# Editing a minibinder against a DUF1990 domain protein

The target is a DUF1990 domain-containing protein from Owenweeksia hongkongensis.

Target sequence: MFKYILLTCAAISFAGGPTHDPEDIDFSRVKGKKVVKLLHGYDLESAADIAALAPSCYEDNDSLSYQSHTKVMEVDAEIDEVWSTYKSISPTEDNQNKVRFGLLFSPDPNKLSYSADSYDGIKEGQIVFWNLKFVMGLVKIPVGQKIMEVNDEEKFIKICYLAQGKSHGTQYIQLYPEEDGKTKIIHYTRYKSASKFRDKRLYPMFHNKAITEFHEDVIHKVMEKNESEEEDNETLSSK

Starting binder sequence: MRRRRLTESQIEELRALAYFLENHAEPGRILARALREGSDPEHISRAARAVRRYARRHPEPLERFVELL

Predicted starting complex, target first:
């Protein structure tokens, strides 16, 4: 068969075997124009491309270049219940005002999840692309983050920014039990950006608002579950 | 047409944007003044909408603000 057929076969060979890689990104299902633009800017077309992204975690040998931010909150619930909620809360529900969902990558096997898709819980190696909305939607900031560690024994989650992102560093969500049956939530962040030091006051305010909304949603879900269980126990009088 | 009341959190965010834009464009200056003077919520909402219209036509100042975040 002719030269044209050979060129077609070579093109198929350059594509590397079957086109059944776990999943191509369906950009029509990615909410947020800024998130779509970020994905294209990173040359991401598939789950495999996302899987190859490197984190940009805090580096202790460069500690002086990082800023710090800490948020402390408390919830009137036992630590195991709070921890279970942090592990199960779905980013794909997209029910926040500021922390809007864009795209979720989960590894082993590689899988993409879009808005309203089911969620099997937090897993190390997941990468979430957020569309942060501030100032009533006038300011939209796409952010990619990687789940580096989920530690059940010590009750913390370690999250890093991505190497191609504008923000670099590490976030920890750490839980501690308190003696009165409450749980302390500590969210601390070590981060750096290219912004002038004077203008960095804006970043901490907006960062604080975003993480506060996320934690308030978790707290609301914990308290909602506790109220339902109390009502069920009160109505179950037989046995 | 009725508009929802702005929350304290929304006003804080609007103030940050308005103070940044104050030196870049008249809509930013108007919003910043309305916020400093404690204008009624409808006036602040109208000024915020004017900033949105301006940003749609002139994206550079807003993009510079975003670079700080």
């Amino acid at each position: 068969m002719f030269k044209y057929i050979l060129l077609t076969c070579a093109a198929i060979s350059f594509a590397g075997g079957p086109t059944h890689d776990p999943e191509d990104i369906d950009f029509s299902r990615v909410k947020g124009k800024k998130v779509v633009k970020l994905l294209h800017g990173y040359d991401l077309e598939s789950a495999a491309d996302i899987a190859a992204l490197a984190p940009s975690c805090y580096e202790d040998n460069d500690s002086l270049s990082y800023q710090s931010h800490t948020k402390v909150m408390e919830v009137d619930a036992e630590i195991d219940e709070v921890w279970s909620t942090y592990k199960s809360i779905s980013p794909t529900e997209d029910n926040q005002n500021k922390v809007r969902f864009g795209l979720l990558f989960s590894p082993d096997p590689n899988k993409l999840s879009y808005s309203a898709d089911s969620y099997d819980g937090i897993k190390e190696g997941q990468i979430v692309f957020w569309n942060l909305k501030f100032v009533m939607g006038l300011v939209k900031i796409p952010v990619g983050q990687k789940i580096m560690e989920v530690n059940d024994e010590e009750k913390f989650i370690k999250i890093c920014y991505l190497a191609q992102g504008k923000s670099h560093g590490t976030q920890y969500i750490q839980l501690y039990p308190e003696e009165d049956g409450k749980t302390k939530i500590i969210h601390y962040t070590r981060y750096k950006s290219a912004s002038k030091f004077r203008d960095k006051r804006l970043y901490p305010m907006f960062h604080n608002k975003a993480i506060t909304e996320f934690h308030e949603d978790v707290i609301h879900k914990v308290m909602e579950k506790n109220e339902s269980e109390e009502e069920d126990n009160e109505t179950l009088s037989s046995k | 047409m009725r508009r929802r009341r702005l929350t304290e959190s929304q006003i804080e965010e609007l103030r940050a944007l308005a103070y940044f834009l104050e030196n870049h464009a008249e809509p930013g200056r108007i919003l910043a003044r309305a916020l400093r003077e404690g204008s009624d919520p409808e006036h602040i909402s109208r000024a915020a909408r004017a900033v949105r219209r301006y940003a749609r036509r002139h994206p550079e100042p807003l993009e510079r603000f975003v670079e700080l975040l």

All structures and binding changes here are computed predictions, not laboratory observations.

## E12V, G38S and L69I

Are E12V, G38S and L69I predicted to raise binding? No, they lower it sharply, so the starting design remains the running best. In that design, E12 in helix 1 lies against the target's M205 and forms a salt bridge with its K209. The terminal L69 nestles among the target's I141, L202 and F206, while G38 sits in a loop without lasting contact. Valine cannot form a salt bridge, which may matter, but the mutant cannot be placed reliably and no single replacement can be blamed.

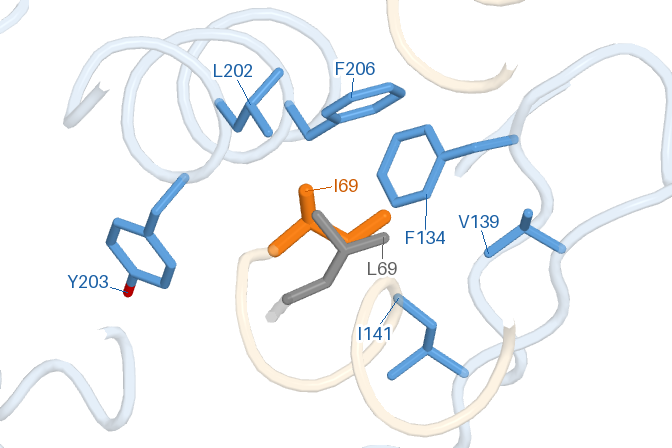
L69I near the target's I141, L202 and F206, with the old side chain gray, the new one orange and target residues blue. Throughout, dashed lines are the polar contacts of just the one model drawn; the text goes by what most predictions agree on, which may be fewer bonds.

## E12A and A48G

How should E12A and A48G compare with the running best? Binding is likely impaired, and both are dropped. Alanine loses the salt bridge to the target's K209 and only grazes M205, although the binder's R52 gains contact with the target's M136. Position 48 stays off the interface, but glycine there could loosen helix 3.

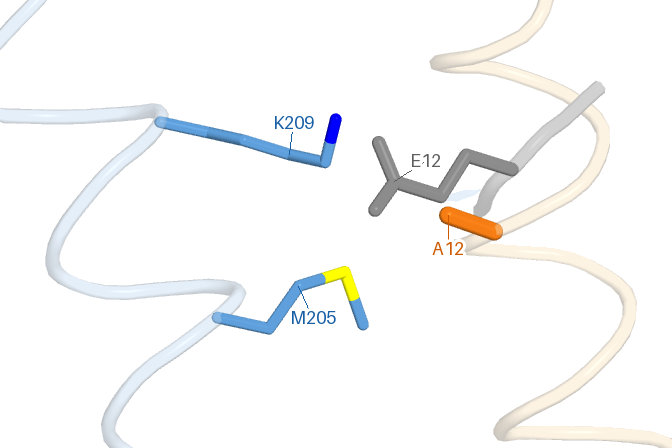
E12A beside the target's M205 and K209.

## L14H and Y19Q

Are L14H and Y19Q harmful or helpful? Very helpful, the prediction says, and this mutant becomes the running best. Both lie in helix 1. Histidine rests on the target's V135 and M136 as leucine did, and position 19 has no persistent contact before or after. Elsewhere, the binder's E13 gains a salt bridge to the target's K209, and R52 reaches the target's M136. A subtly better seating may be responsible, since contacts at the replaced positions do not explain the gain.

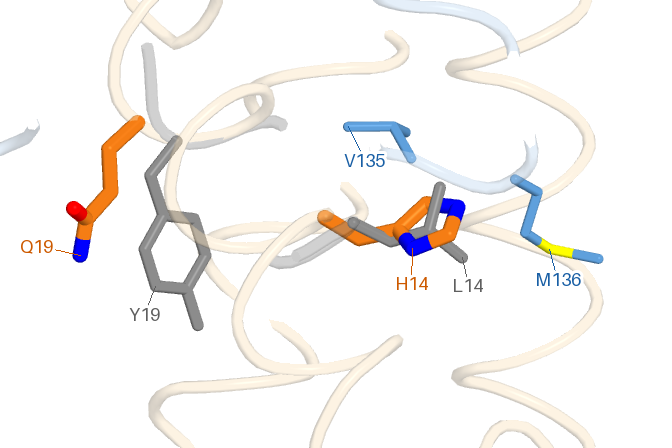
L14H and Y19Q, with the target's V135 and M136.

## F65I and E67W

With F65I and E67W, would the complex be more or less stable? Much less stable, by prediction, so neither is kept. In helix 4, F65 covers the target's V139 and F206, whereas the shorter isoleucine holds no contact. Tryptophan at 67 leans on the target's K166 but gives up glutamate's salt bridge to it. The binder's E13 also loses touch with the target's F206. Both hydrophobic packing and charge pairing seem to suffer.

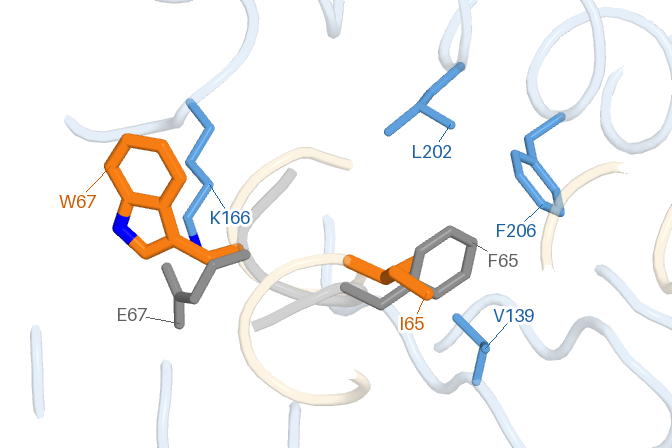
F65I and E67W, with the target's V139, K166, L202 and F206.

## Q10E and L68A

Do Q10E and L68A raise predicted binding? They do, and both join the running best. Position 10 in helix 1 stays against the target's M136. In helix 4, L68 rested on the target's L202; alanine gives that up and makes a backbone-to-backbone hydrogen bond with the target's D199. A smaller side chain may let the main chains approach, though the new charge at 10 could also contribute.

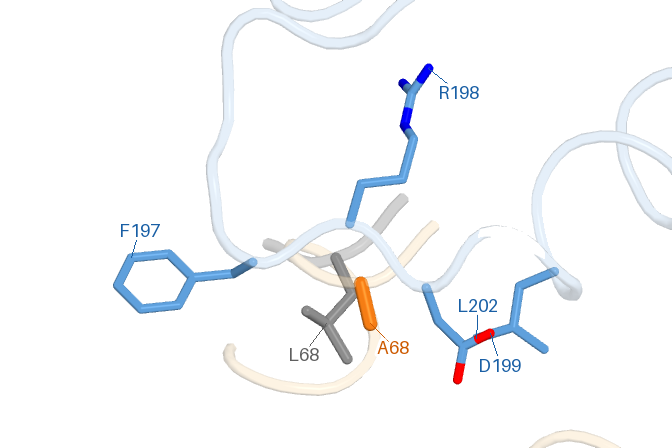
L68A near the target's R198, D199 and L202.

## E10K, E12N and A55V

What is expected of E10K, E12N and A55V relative to the running best? Binding is likely much impaired, and all are discarded. The mutant has no dependable placement, so only the old contacts offer clues. Lysine reverses a charge beside the target's M136, asparagine removes the charge paired with its K209, and valine adds bulk where helix 3 meets its L138. Helix 1 may need its acidity to face the target's lysines.

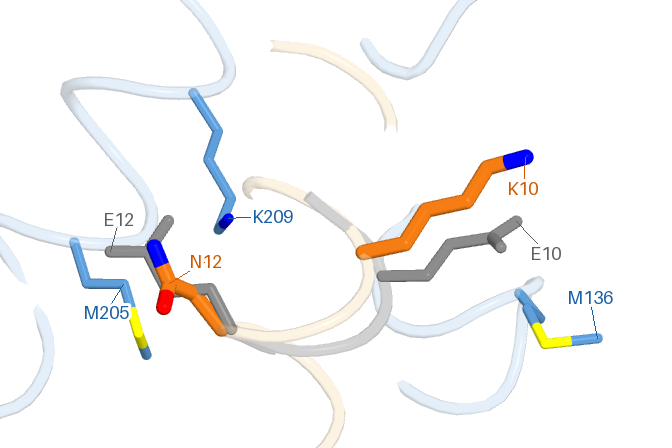
E12N and E10K, with the target's M136, M205 and K209.

## E10P and F65L

Would E10P and F65L hurt or help? They are predicted to hurt badly, and the running best stands. No trustworthy arrangement emerges. Proline lacks the backbone hydrogen that a helix uses, so it could distort helix 1 next to the target's M136. Leucine is hydrophobic but may not span the target's V139, L202 and F206 as the phenylalanine ring does.

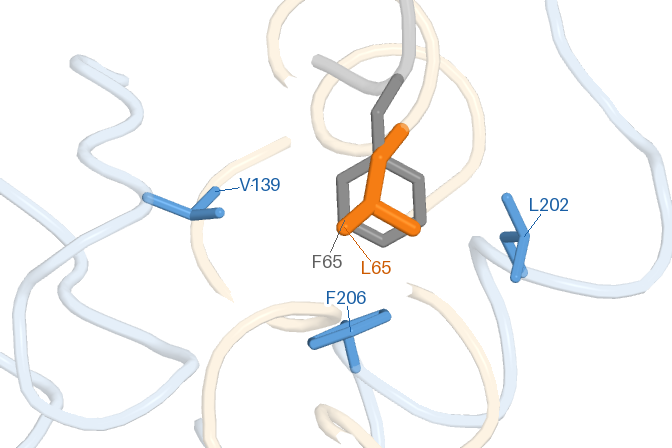
F65L laid onto the earlier design's pose, with the target's V139, L202 and F206.

## R52M and L69Y

If R52M and L69Y went in, would the complex gain or lose stability? It is expected to lose a great deal, so both are left out. R52 in helix 3 lies across the target's M136 and L138, which methionine merely brushes. Tyrosine keeps the contacts of L69 and adds the target's Y203, but the binder's V66 and A68 lose their backbone hydrogen bonds to the target's K166 and D199. The larger ring may push helix 4 aside, so an extra contact need not mean a better fit.

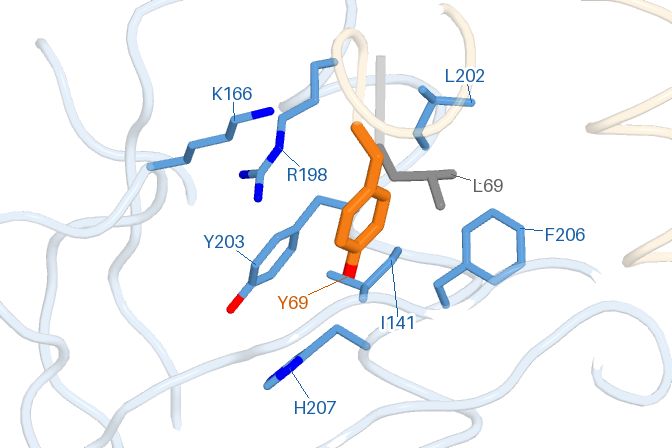
L69Y among the target's I141, L202, Y203 and F206.

## L6K and E10Y

Is binding predicted to rise with L6K and E10Y? No, it falls steeply, and neither is carried forward. L6, in the loop before helix 1, touches the target's M136; lysine does not, while tyrosine at 10 still does. The binder's S9 and E13 also lose hydrogen bonds and packing, respectively, with the target's K209, although V66 gains contact with the target's V139. Losing a hydrophobic contact and an acid may unsettle helix 1.

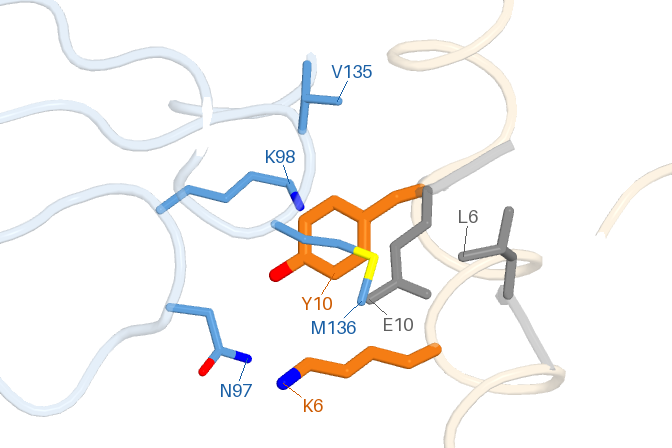
E10Y and L6K near the target's K98, V135 and M136.

## E13R and F65Y

Where should E13R and F65Y stand against the running best? Predicted binding is far weaker, with no reliable pose, and both are set aside. E13 forms salt bridges with the target's K98 and K209, hydrogen-bonds to the backbone of V135, and fits against F134, V135 and F206. Arginine would bring positive charge between those lysines, while tyrosine would bring a hydroxyl to the hydrophobic patch under F65. Either could be costly.

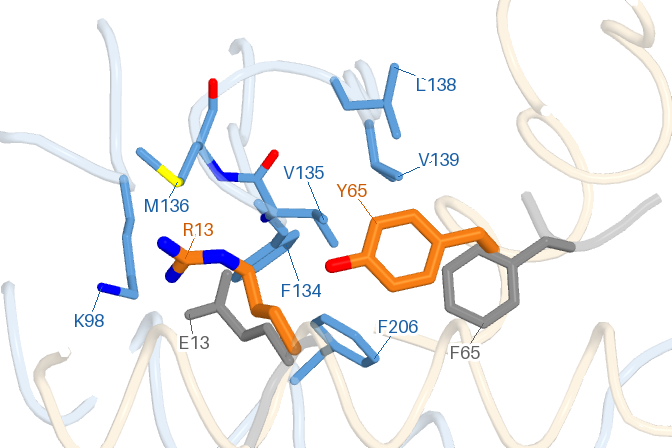
E13R and F65Y laid onto the earlier design's pose, with the target's K98, V135, V139 and F206.

## R56E, F65Y and A68E

Are R56E, F65Y and A68E a help or a harm? A large harm, as modelled, so the running best is unchanged. Glutamate at 56 in helix 3 sits more fully on the target's L138 than arginine did. However, tyrosine at 65 retains only the target's V139, losing L202 and F206. Glutamate at 68 trades the backbone bond with the target's D199 for a hydrogen bond to S195. The losses along helix 4 plausibly outweigh the gains.

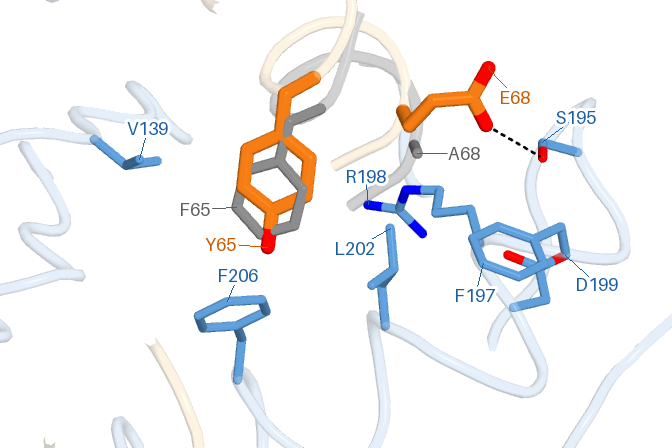
A68E and F65Y, with the target's V139, S195, D199, L202 and F206.

## S9W, E12F and H14V

Would S9W, E12F and H14V make the complex more or less stable? Far less, in the prediction, and none is retained. The mutant finds no convincing position. S9 in helix 1 and E12 both make polar contacts with the target's K209, which these aromatic side chains are poorly suited to replace. Valine also shortens the side chain lying on the target's V135 and M136.

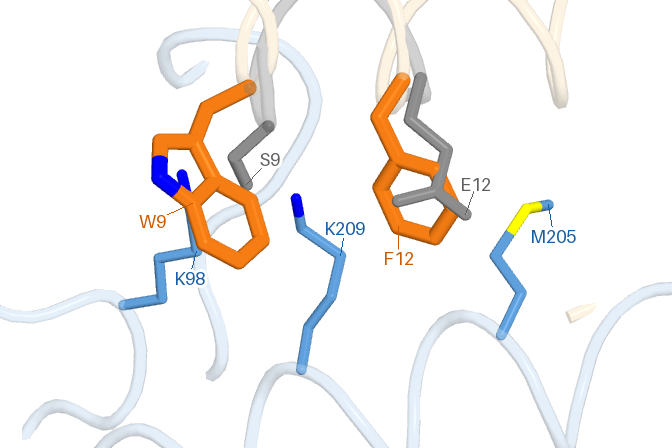
S9W and E12F, with the target's K98, M205 and K209.

## S9Y, E12V and E67Q

Should S9Y, E12V and E67Q strengthen binding? No, the computed binding drops heavily, and they are discarded. Again the placement is uncertain. The binder exchanges a small hydrogen-bonding residue and an acid beside the target's K209 for a bulky ring and a hydrophobic branch. Glutamine could in principle keep the hydrogen bond that E67 now makes to the target's S195, so helix 1 is the likelier suspect.

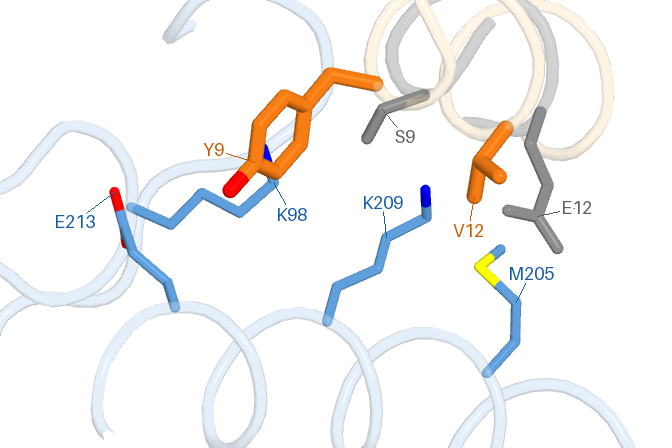
S9Y and E12V laid onto the earlier design's pose, with the target's K98, M205 and K209.

## E12I, R56H and A68V

What is the outlook for E12I, R56H and A68V against the running best? Binding is likely much impaired, so none stays. Isoleucine keeps contact with the target's M205 but loses K209, and histidine settles on the target's L138. Valine touches the target's R198 and L202, with a backbone hydrogen bond to R198 in place of the one to D199. The added packing apparently cannot make up for the lost polar contacts.

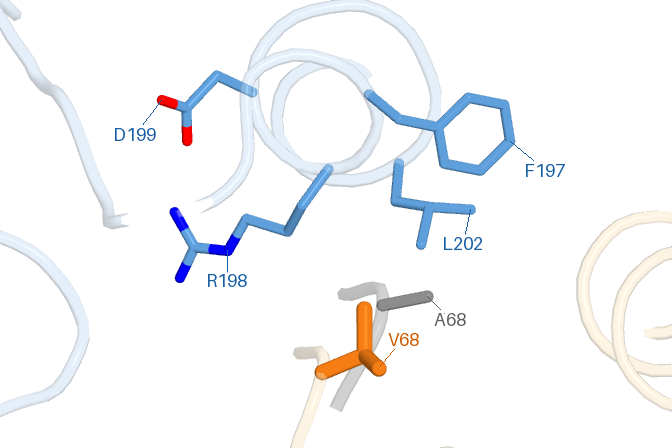
A68V beside the target's R198, D199 and L202.

## E13Y and L17M

Are E13Y and L17M damaging or beneficial? Strongly damaging, according to the prediction, and both are dropped. The mutant cannot be positioned with confidence. L17 in helix 1 only skims the target's V135 and L138, and methionine is a mild substitute. Tyrosine at 13 removes the charge that pairs with the target's K98 and K209, making it the more plausible cause.

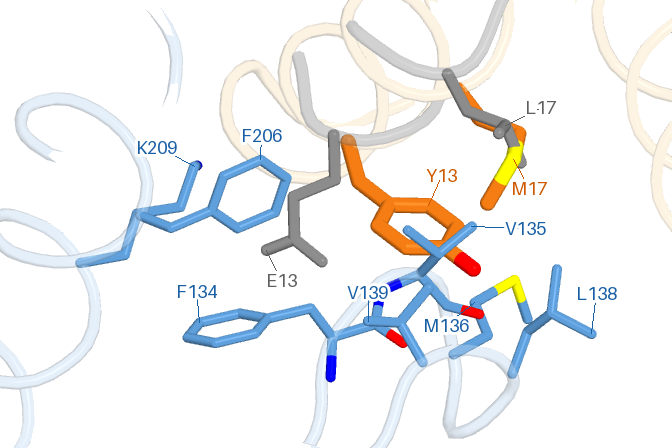
E13Y and L17M laid onto the earlier design's pose, with the target's V135, L138, F206 and K209.

## E12R and A68P

How would E12R and A68P affect the stability of the complex? It is predicted to be far less stable, with no settled pose, so the running best holds. Arginine would face the like charge of the target's K209. Proline could distort the end of helix 4, where the backbone of A68 bonds to the target's D199.

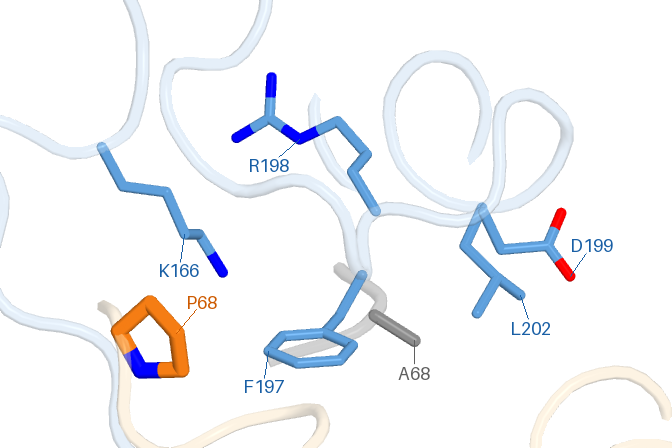
A68P laid onto the earlier design's pose, near the target's R198, D199 and L202.

## S9D, A34L and L69I

Do S9D, A34L and L69I raise predicted binding? They do, and all are kept. Aspartate retains the backbone hydrogen bond to the target's K209 and forms salt bridges with K98 and K209, while the binder's A16 gains contact with the target's M205. Position 34 in helix 2 stays off the interface. Isoleucine preserves leucine's contacts with the target's I141, L202, F206 and R198. The new salt bridges are the most evident explanation, though S9D is not tested alone. L69I also appears in the first mutant, which suggests that its companions there caused the loss.

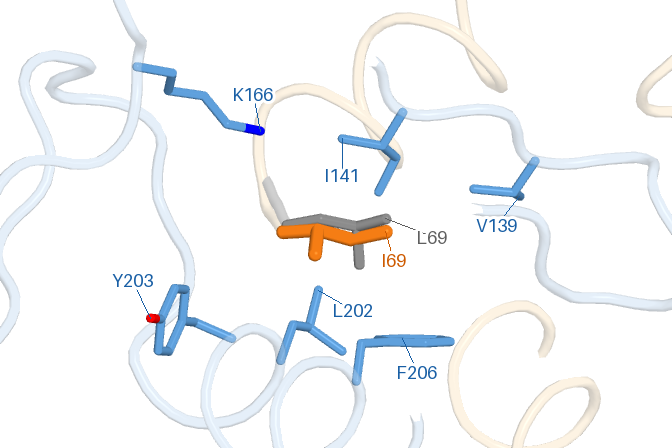
L69I among the target's I141, L202 and F206.

## What this target wants from a binder

The best design overall carries S9D, Q10E, L14H, Y19Q, A34L, L68A and L69I. It has a confidently modelled interface and is predicted to bind far better than the start.

Final binder sequence: MRRRRLTEDEIEEHRALAQFLENHAEPGRILARLLREGSDPEHISRAARAVRRYARRHPEPLERFVEAI

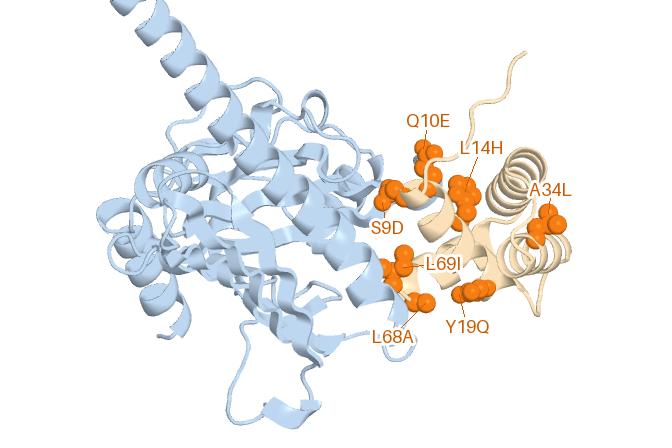
The whole final complex, with the target pale blue, the binder pale orange and side chains that differ from the start as orange spheres.

The predictions favor acids at binder positions 9, 12 and 13, facing the target's K98 and K209. Every mutant that replaces E12 or E13 fares worse, as do those with aromatics at 9. Around the target's V135, M136 and L138, the favored design places L6, E10, H14, R52, A55 and L62, so polar side chains can also supply packing there.

On the hydrophobic patch formed by the target's V139, I141, L202 and F206, the predictions favor phenylalanine at 65 and isoleucine or leucine at 69. Alanine at 68 goes with a backbone bond to the target's D199.

They disfavor positive charge at 6, 10, 12 or 13, proline in the contacting helices, tyrosine at 65 or 69, and smaller hydrophobic residues at 65. Because every mutant combines replacements, these preferences are inferred from patterns rather than established one position at a time.